The target is a DNA-binding protein from Nitrobacteraceae, possibly a single domain of it, and the binder is a 122-residue nanobody. These structures and outcomes are all computed, and none has been tested at the bench.

Target sequence: MDAATTPLNALPETLAGRLTLGAIARLDPETLLHEHEAAEVLLHSKRTLERWRSLGKGPKAKKIGARRVAYTVGAVLEFAGVAA

Starting nanobody: QVQLQESGGGLVQAGDSLRLSCTTSGSSYIIEGSGWFRQAPGEEREFGASIDKNGDTDYADSVKGRFTISRDNAKNTVYLQMNSLKAEDTAVYYCAALGRSLDEGGKGLHYWGQGTQVTVSS

The two are predicted to dock like this:
Amino acid sequence: MDAATTPLNALPETLAGRLTLGAIARLDPETLLHEHEAAEVLLHSKRTLERWRSLGKGPKAKKIGARRVAYTVGAVLEFAGVAA
Amino acid sequence: QVQLQESGGGLVQAGDSLRLSCTTSGSSYIIEGSGWFRQAPGEEREFGASIDKNGDTDYADSVKGRFTISRDNAKNTVYLQMNSLKAEDTAVYYCAALGRSLDEGGKGLHYWGQGTQVTVSS
Repeated sequence: MDAATTPLNALPETLAGRLTLGAIARLDPETLLHEHEAAEVLLHSKRTLERWRSLGKGPKAKKIGARRVAYTVGAVLEFAGVAA
Repeated sequence: QVQLQESGGGLVQAGDSLRLSCTTSGSSYIIEGSGWFRQAPGEEREFGASIDKNGDTDYADSVKGRFTISRDNAKNTVYLQMNSLKAEDTAVYYCAALGRSLDEGGKGLHYWGQGTQVTVSS
């Protein structure tokens, strides 16, 4: 169960474990986020990101191995309209 | 600087309703979206509901059909109407916003409130 919540990369935690755009924006744009982390940053459910991906929408995803997807910090920020 | 202030939490019985409010104040910002997260004791924070600048909404499966998010732009306030509350809805509810600071060249920022407690007794 916990494997889906394990970060792909170490991420800074702020304010009671919340991911923030300020913290994310300081990371290398190629840093990988789990889908649930990307969803939190975008203020959406993980199910919505899954649905977007099936429709060819949402932040650009990367396949990790055969069955997992991830999102770069850069892709999430670009989708949110907040890329620096 | 943007500040979010939650209100409307409290102790209620299962089956009751509550309406949470989140008022945004401050200057030099654009809000792209707002939402509610919740965190029960000993658990990770989870998504509850969100509404974007176009009015499109999103809900966690556990609250869909019972919770409704809405926004009053004239009052800079986002509401979470929570109906048919269950004991499992007990949590601290946090308002969050995704926005851009006009003072810093449109730099993207999350804004979070301090949280409001909702306790549902059975």

The target site combines loops and helices. It spans L15 to L21, the stretch from E40 to S45 with nearby R47 and T48, and the C-terminal residues from A80 to A84. Numbering is sequential along each chain, not by an antibody scheme. All mutations are in the nanobody, and each mutant is built on and compared with the baseline, the best design so far.

## Mutant 1

D58R+G99M is predicted to bind far more weakly. In the baseline, D58 of CDR2 hydrogen bonds to target H44, S45 and T48, while G99 of CDR3 only grazes target V82. The mutant has no reliable pose, so its contacts are unknown. Arginine is long and positive, and probably cannot replace a compact hydrogen-bond acceptor.

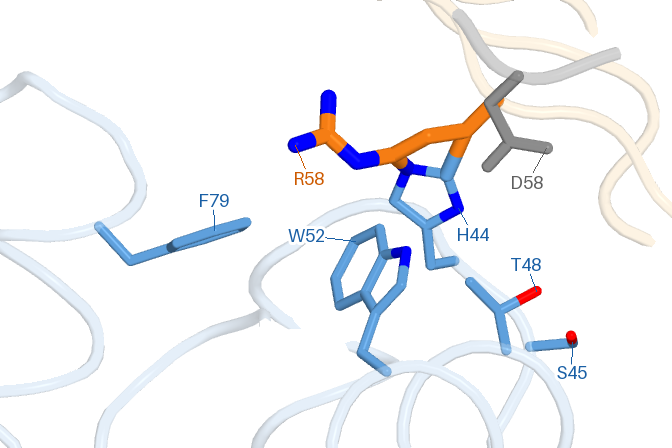
D58R near target H44, S45 and T48, with the old side chain gray, the new one orange and target residues blue. Each close-up shows one of several predicted models, with close polar atoms joined by dashes; the discussion ignores those that don't recur across predictions.

## Mutant 2

G33I+D58L+G99Y+R100Y is strongly disfavored by the calculation, and its placement is uncertain. Leucine cannot make the side-chain hydrogen bonds of D58. The other mutations add bulk beside target L43 and V82, where R100 rested, so there are several possible causes.

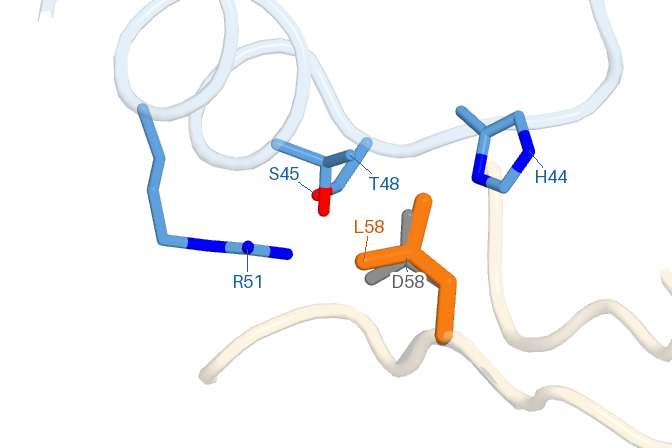
D58L laid onto the baseline pose, near target H44, S45, T48 and R51.

## Mutant 3

For D58N+H110W, the predicted effect is strongly negative, with no dependable pose. H110 of CDR3 lay against target T20, L21 and V41 and hydrogen bonded to the V41 backbone. Tryptophan may be too large there. Asparagine keeps the shape of D58 but loses its charge and turns an acceptor into a donor.

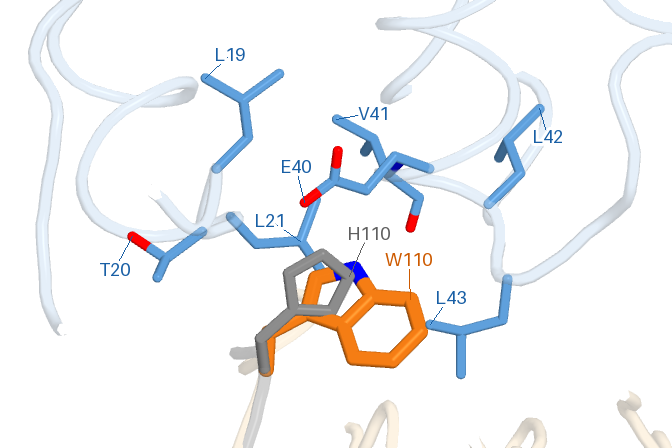
H110W laid onto the baseline pose, near target T20, L21 and V41.

## Mutant 4

D58T+G108Y is a poorer predicted binder and cannot be placed reliably. Threonine can hydrogen bond, but may not reach the partners of D58. Tyrosine adds a large ring in CDR3 where G108 brushed target L21 and V82.

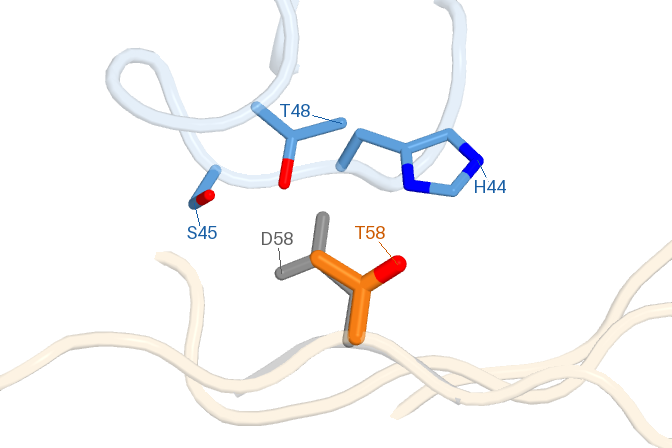
D58T laid onto the baseline pose, near target H44, S45 and T48.

## Mutant 5

Y59V+G108R is predicted to diminish binding, and the pose becomes uncertain. Y59 was only marginally in contact with target S45, so lost contacts explain little. Arginine at 108 may be poorly suited to the nonpolar surface of target L21 and V82.

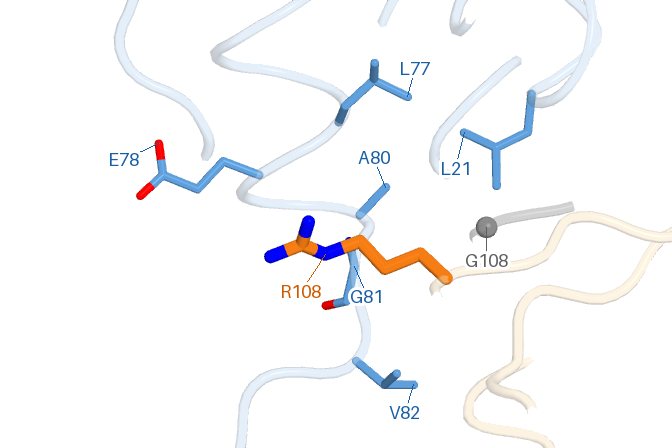
G108R near target L21, A80, G81 and V82.

## Mutant 6

S50F+Y59F+L98E+G108F is a much poorer predicted binder, with no trustworthy placement. S50 of CDR2 hydrogen bonded to the backbone of target L43, which a phenylalanine side chain cannot do. L98 of CDR3 lay against target L21 and L43, where a charged glutamate is likely costly to bury.

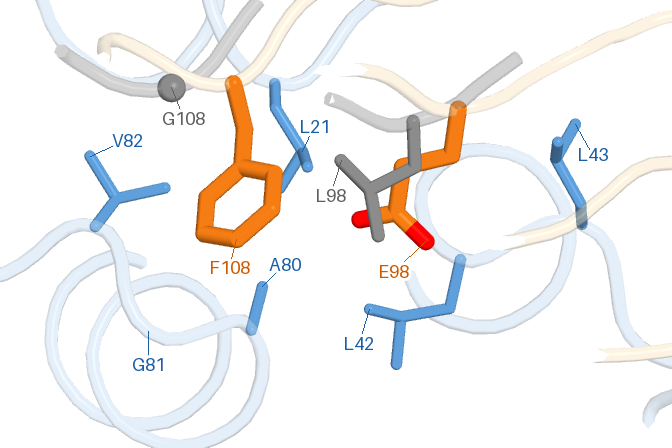
G108F and L98E near target L21, L42, L43 and V82.

## Mutant 7

The predicted effect of D58S+L109I is negative, and no pose is well defined. L109 only skimmed target L21, and isoleucine is a conservative replacement. The likelier cause is serine at 58, which is neutral and shorter than aspartate.

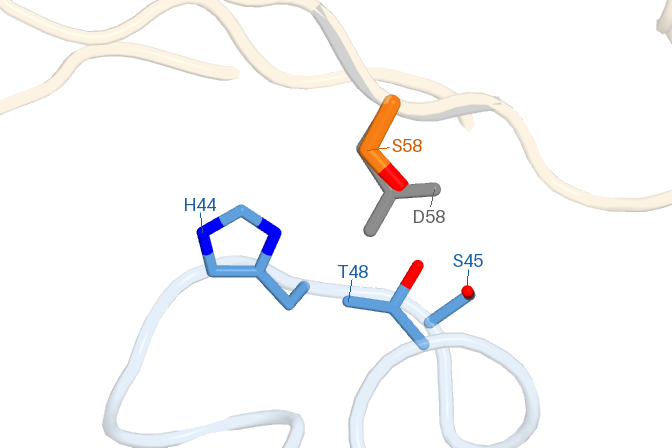
D58S laid onto the baseline pose, near target H44, S45 and T48.

## Mutant 8

S50N+H110V is predicted to diminish binding sharply, leaving the placement unresolved. Both original residues hydrogen bonded to target backbone, S50 at L43 and H110 at V41. Asparagine may be too long to preserve the first bond, and valine has no polar side-chain group for the second.

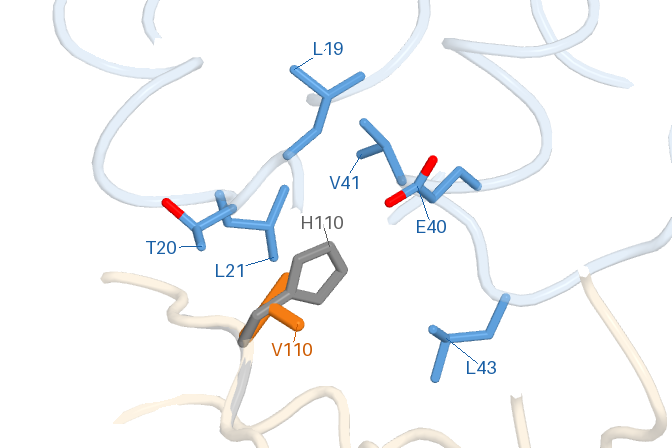
H110V laid onto the baseline pose, near target T20, L21 and V41.

## Mutant 9

S34A+S50A is heavily disfavored by the calculation and lacks a credible pose. Each mutation removes only a hydroxyl, so crowding is unlikely. S34 of CDR1 hardly met target L43, which points to the hydrogen bond from S50 as the more probable loss.

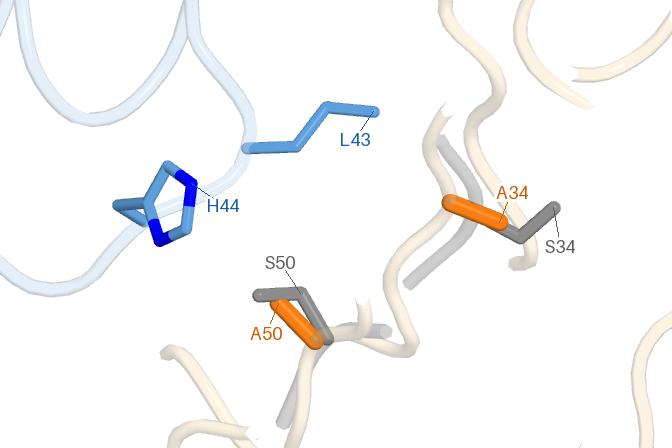
S50A and S34A near target L43 and H44.

## Mutant 10

S34N+S50T+L98G+G108T is predicted to bind much more weakly, again without a settled pose. Glycine at 98 removes the side chain that covered target L21 and L43. Threonine at 50 keeps a hydroxyl, though its methyl group might disturb the fit at target L43.

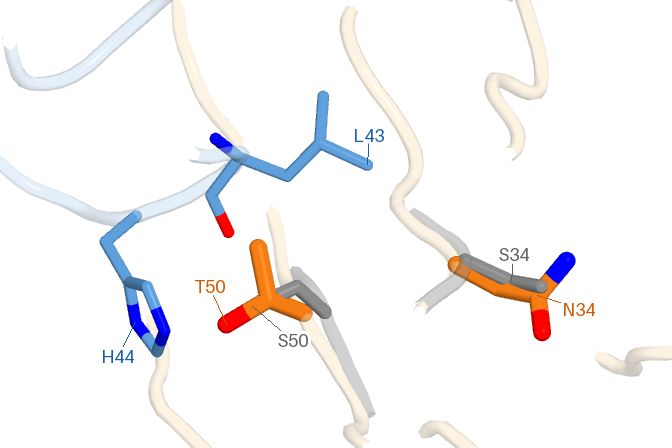
S50T and S34N laid onto the baseline pose, near target L43 and H44.

## Mutant 11

The calculation disfavors G108S+H110Y and gives no reliable placement. Tyrosine carries its polar group farther out than histidine, perhaps too far to bond with the backbone of target V41. Serine offers little to nonpolar target L21 and V82.

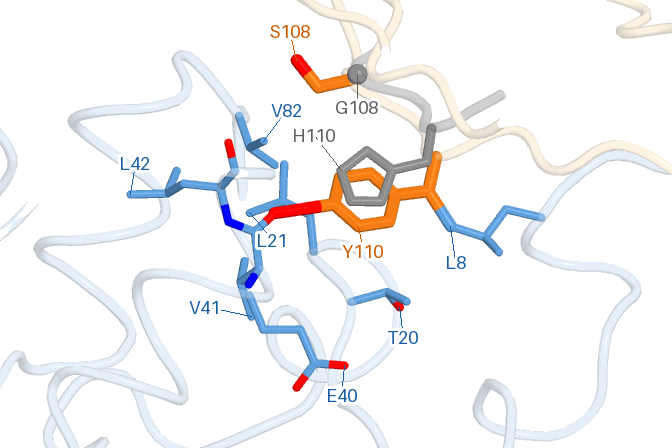
H110Y and G108S near target T20, L21, V41 and V82.

## Mutant 12

G33V+D58T has a large negative predicted effect, and its pose is in doubt. Valine adds bulk where G33 of CDR1 grazed target L43. Threonine again replaces the carboxylate that engaged target H44, S45 and T48.

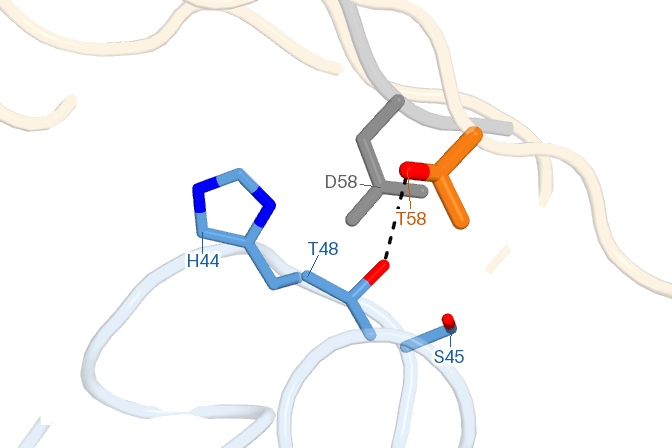
D58T near target H44, S45 and T48.

## Mutant 13

E32N+G33V+G108V+H110Q is predicted to boost binding, and the pose shifts. N32 reaches target A84, whereas E32 had no steady partner. V33 presses against target L43 and H44, and V108 against target L21, A80 and G81, both filling out marginal glycine contacts. Q110 keeps the hydrogen bond to the backbone of target V41 and adds one to that of L21, as suits an amide that can both donate and accept. Nanobody A96 also comes to rest on target L43.

No mutation can be credited alone, but the presence of V33 suggests that D58T was the main problem in mutant 12. This design becomes the baseline.

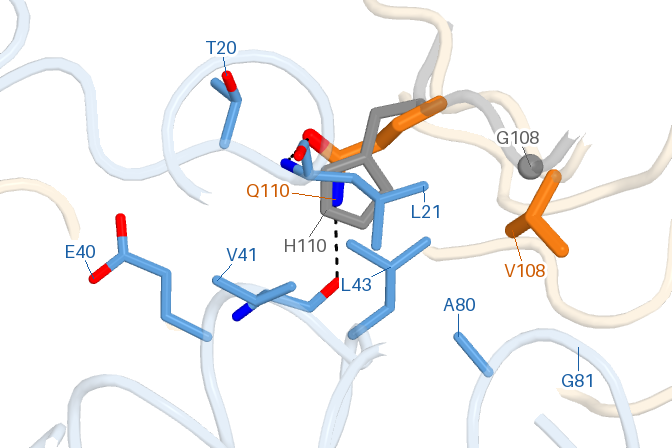
H110Q and G108V near target T20, L21, V41, A80 and G81, with the old binder laid onto the new pose.

## Mutant 14

D56E+L98I is predicted to bind more tightly. In the shifted pose, L98 touched target L42, L43 and A84. I98 trades A84 for L21, while nanobody V108 loses contact with target L21 and A80. The branched isoleucine may fit this leucine cluster better. Position 56 has no steady target contact before or after, though an indirect contribution is possible. Both mutations are carried forward.

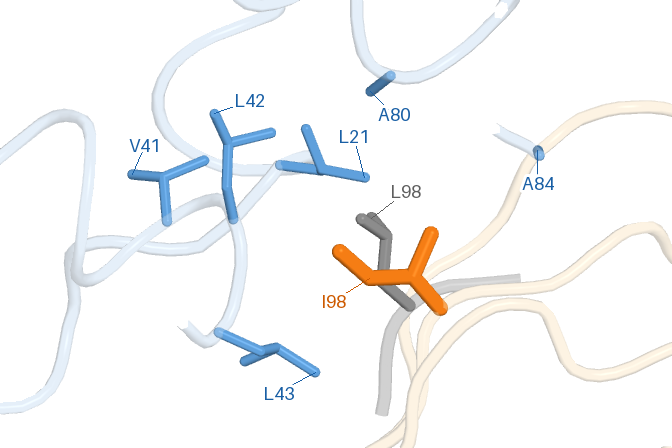
L98I near target L21, L42, L43 and A84.

## Mutant 15

V33T+G35T+D58N+I98V is a far poorer predicted binder, with no clear pose. The threonines put polar groups beside target L43, and valine at 98 has less reach into the leucine cluster. D58N again alters the hydrogen bonding to target S45 and T48. Their shares cannot be separated.

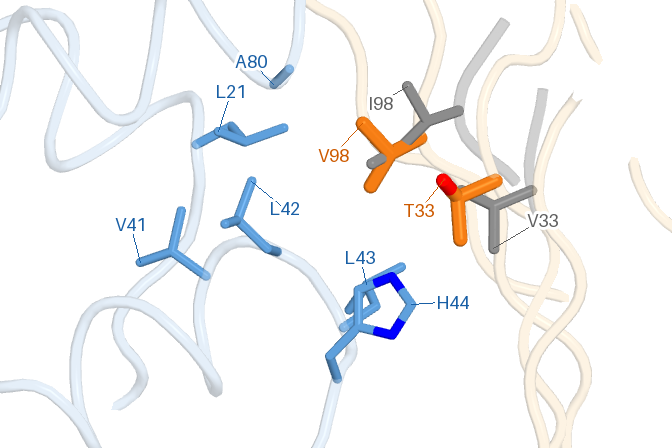
I98V and V33T near target L21, L42 and L43.

## Mutant 16

I30R+S34T is favored by the calculation. Neither CDR1 position touches the target steadily before or after, so the contacts do not explain the gain. An effect on loop shape is possible. This mutant is the new baseline.

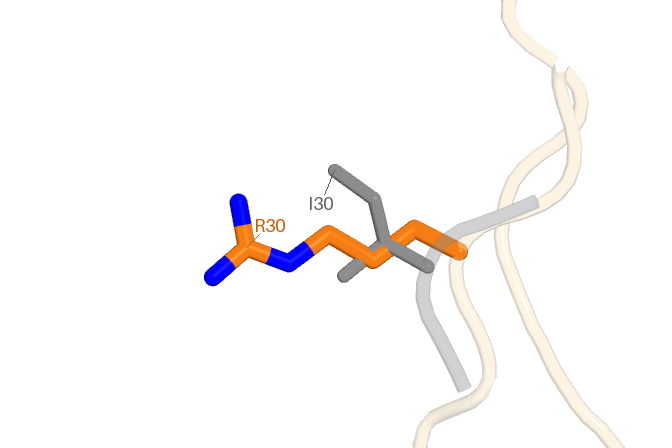
I30R, with no target residue close enough to be drawn.

## Mutant 17

D58L+Y59R is predicted to diminish binding greatly, and the placement becomes unreliable. D58 hydrogen bonded to target T48 and to both the side chain and backbone of S45, while Y59 merely skirted S45. A nonpolar leucine would probably leave those groups unsatisfied.

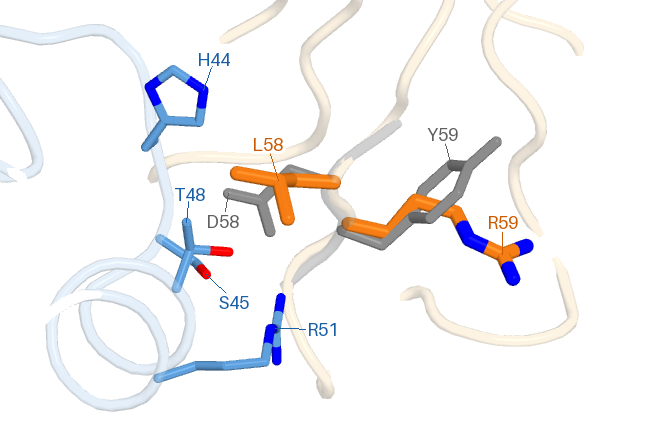
D58L and Y59R laid onto the baseline pose, near target H44, S45, T48 and R51.

## Mutant 18

For N32L+K53S, the predicted effect is negative. N32 hydrogen bonded to the backbone of target A83 and lay against A84, but L32 only brushes target A80. S53 loses the faint contact K53 had with target A83 and A84. The nanobody appears to lose some of its hold on the target's C terminus.

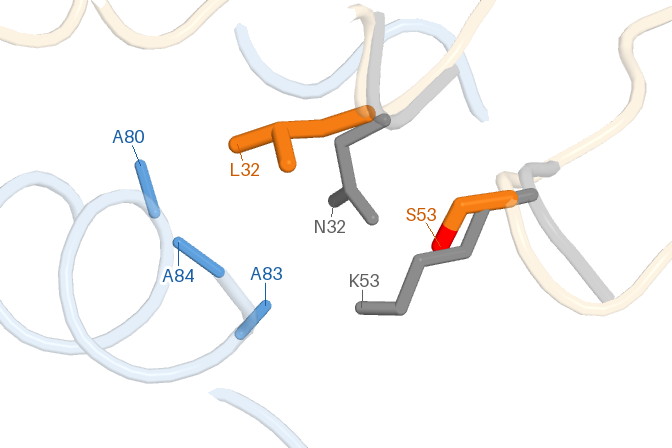
N32L and K53S near target A80, A83 and A84.

## What the predictions favor

The best design is mutant 16, which carries I30R+E32N+G33V+S34T+D56E+L98I+G108V+H110Q. It is a much better predicted binder than the start, and its interface is modelled with confidence.

Final nanobody: QVQLQESGGGLVQAGDSLRLSCTTSGSSYRINVTGWFRQAPGEEREFGASIDKNGETDYADSVKGRFTISRDNAKNTVYLQMNSLKAEDTAVYYCAAIGRSLDEGGKVLQYWGQGTQVTVSS

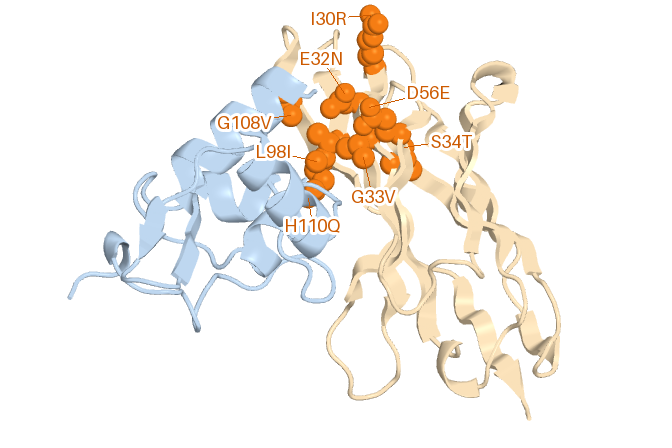
The final complex, with the target pale blue, the binder pale orange and side chains that differ from the start as orange spheres.

The predictions favor compact nonpolar side chains over target L21, L42 and L43, supplied by nanobody V33, A96 and I98, with V108 against target G81 and A84. Framework F37 and F47 also cover target L43, while R45 and D61 form salt bridges with target E40 and R47. These framework positions were never varied.

Around this nonpolar center, the favored side chains are polar and closely fitted. Aspartate at 58 engages target S45 and T48. Serine at 50 bonds to the backbone of target L43, glutamine at 110 to that of L21 and V41, and asparagine at 32 to that of A83.

Every mutant that replaces D58 or S50 is disfavored, even with similar residues, although each carries other mutations too. The predictions also argue against glutamate or glycine at 98, large side chains at 108, and tryptophan, tyrosine or valine at 110, with the same caution that none was tried alone.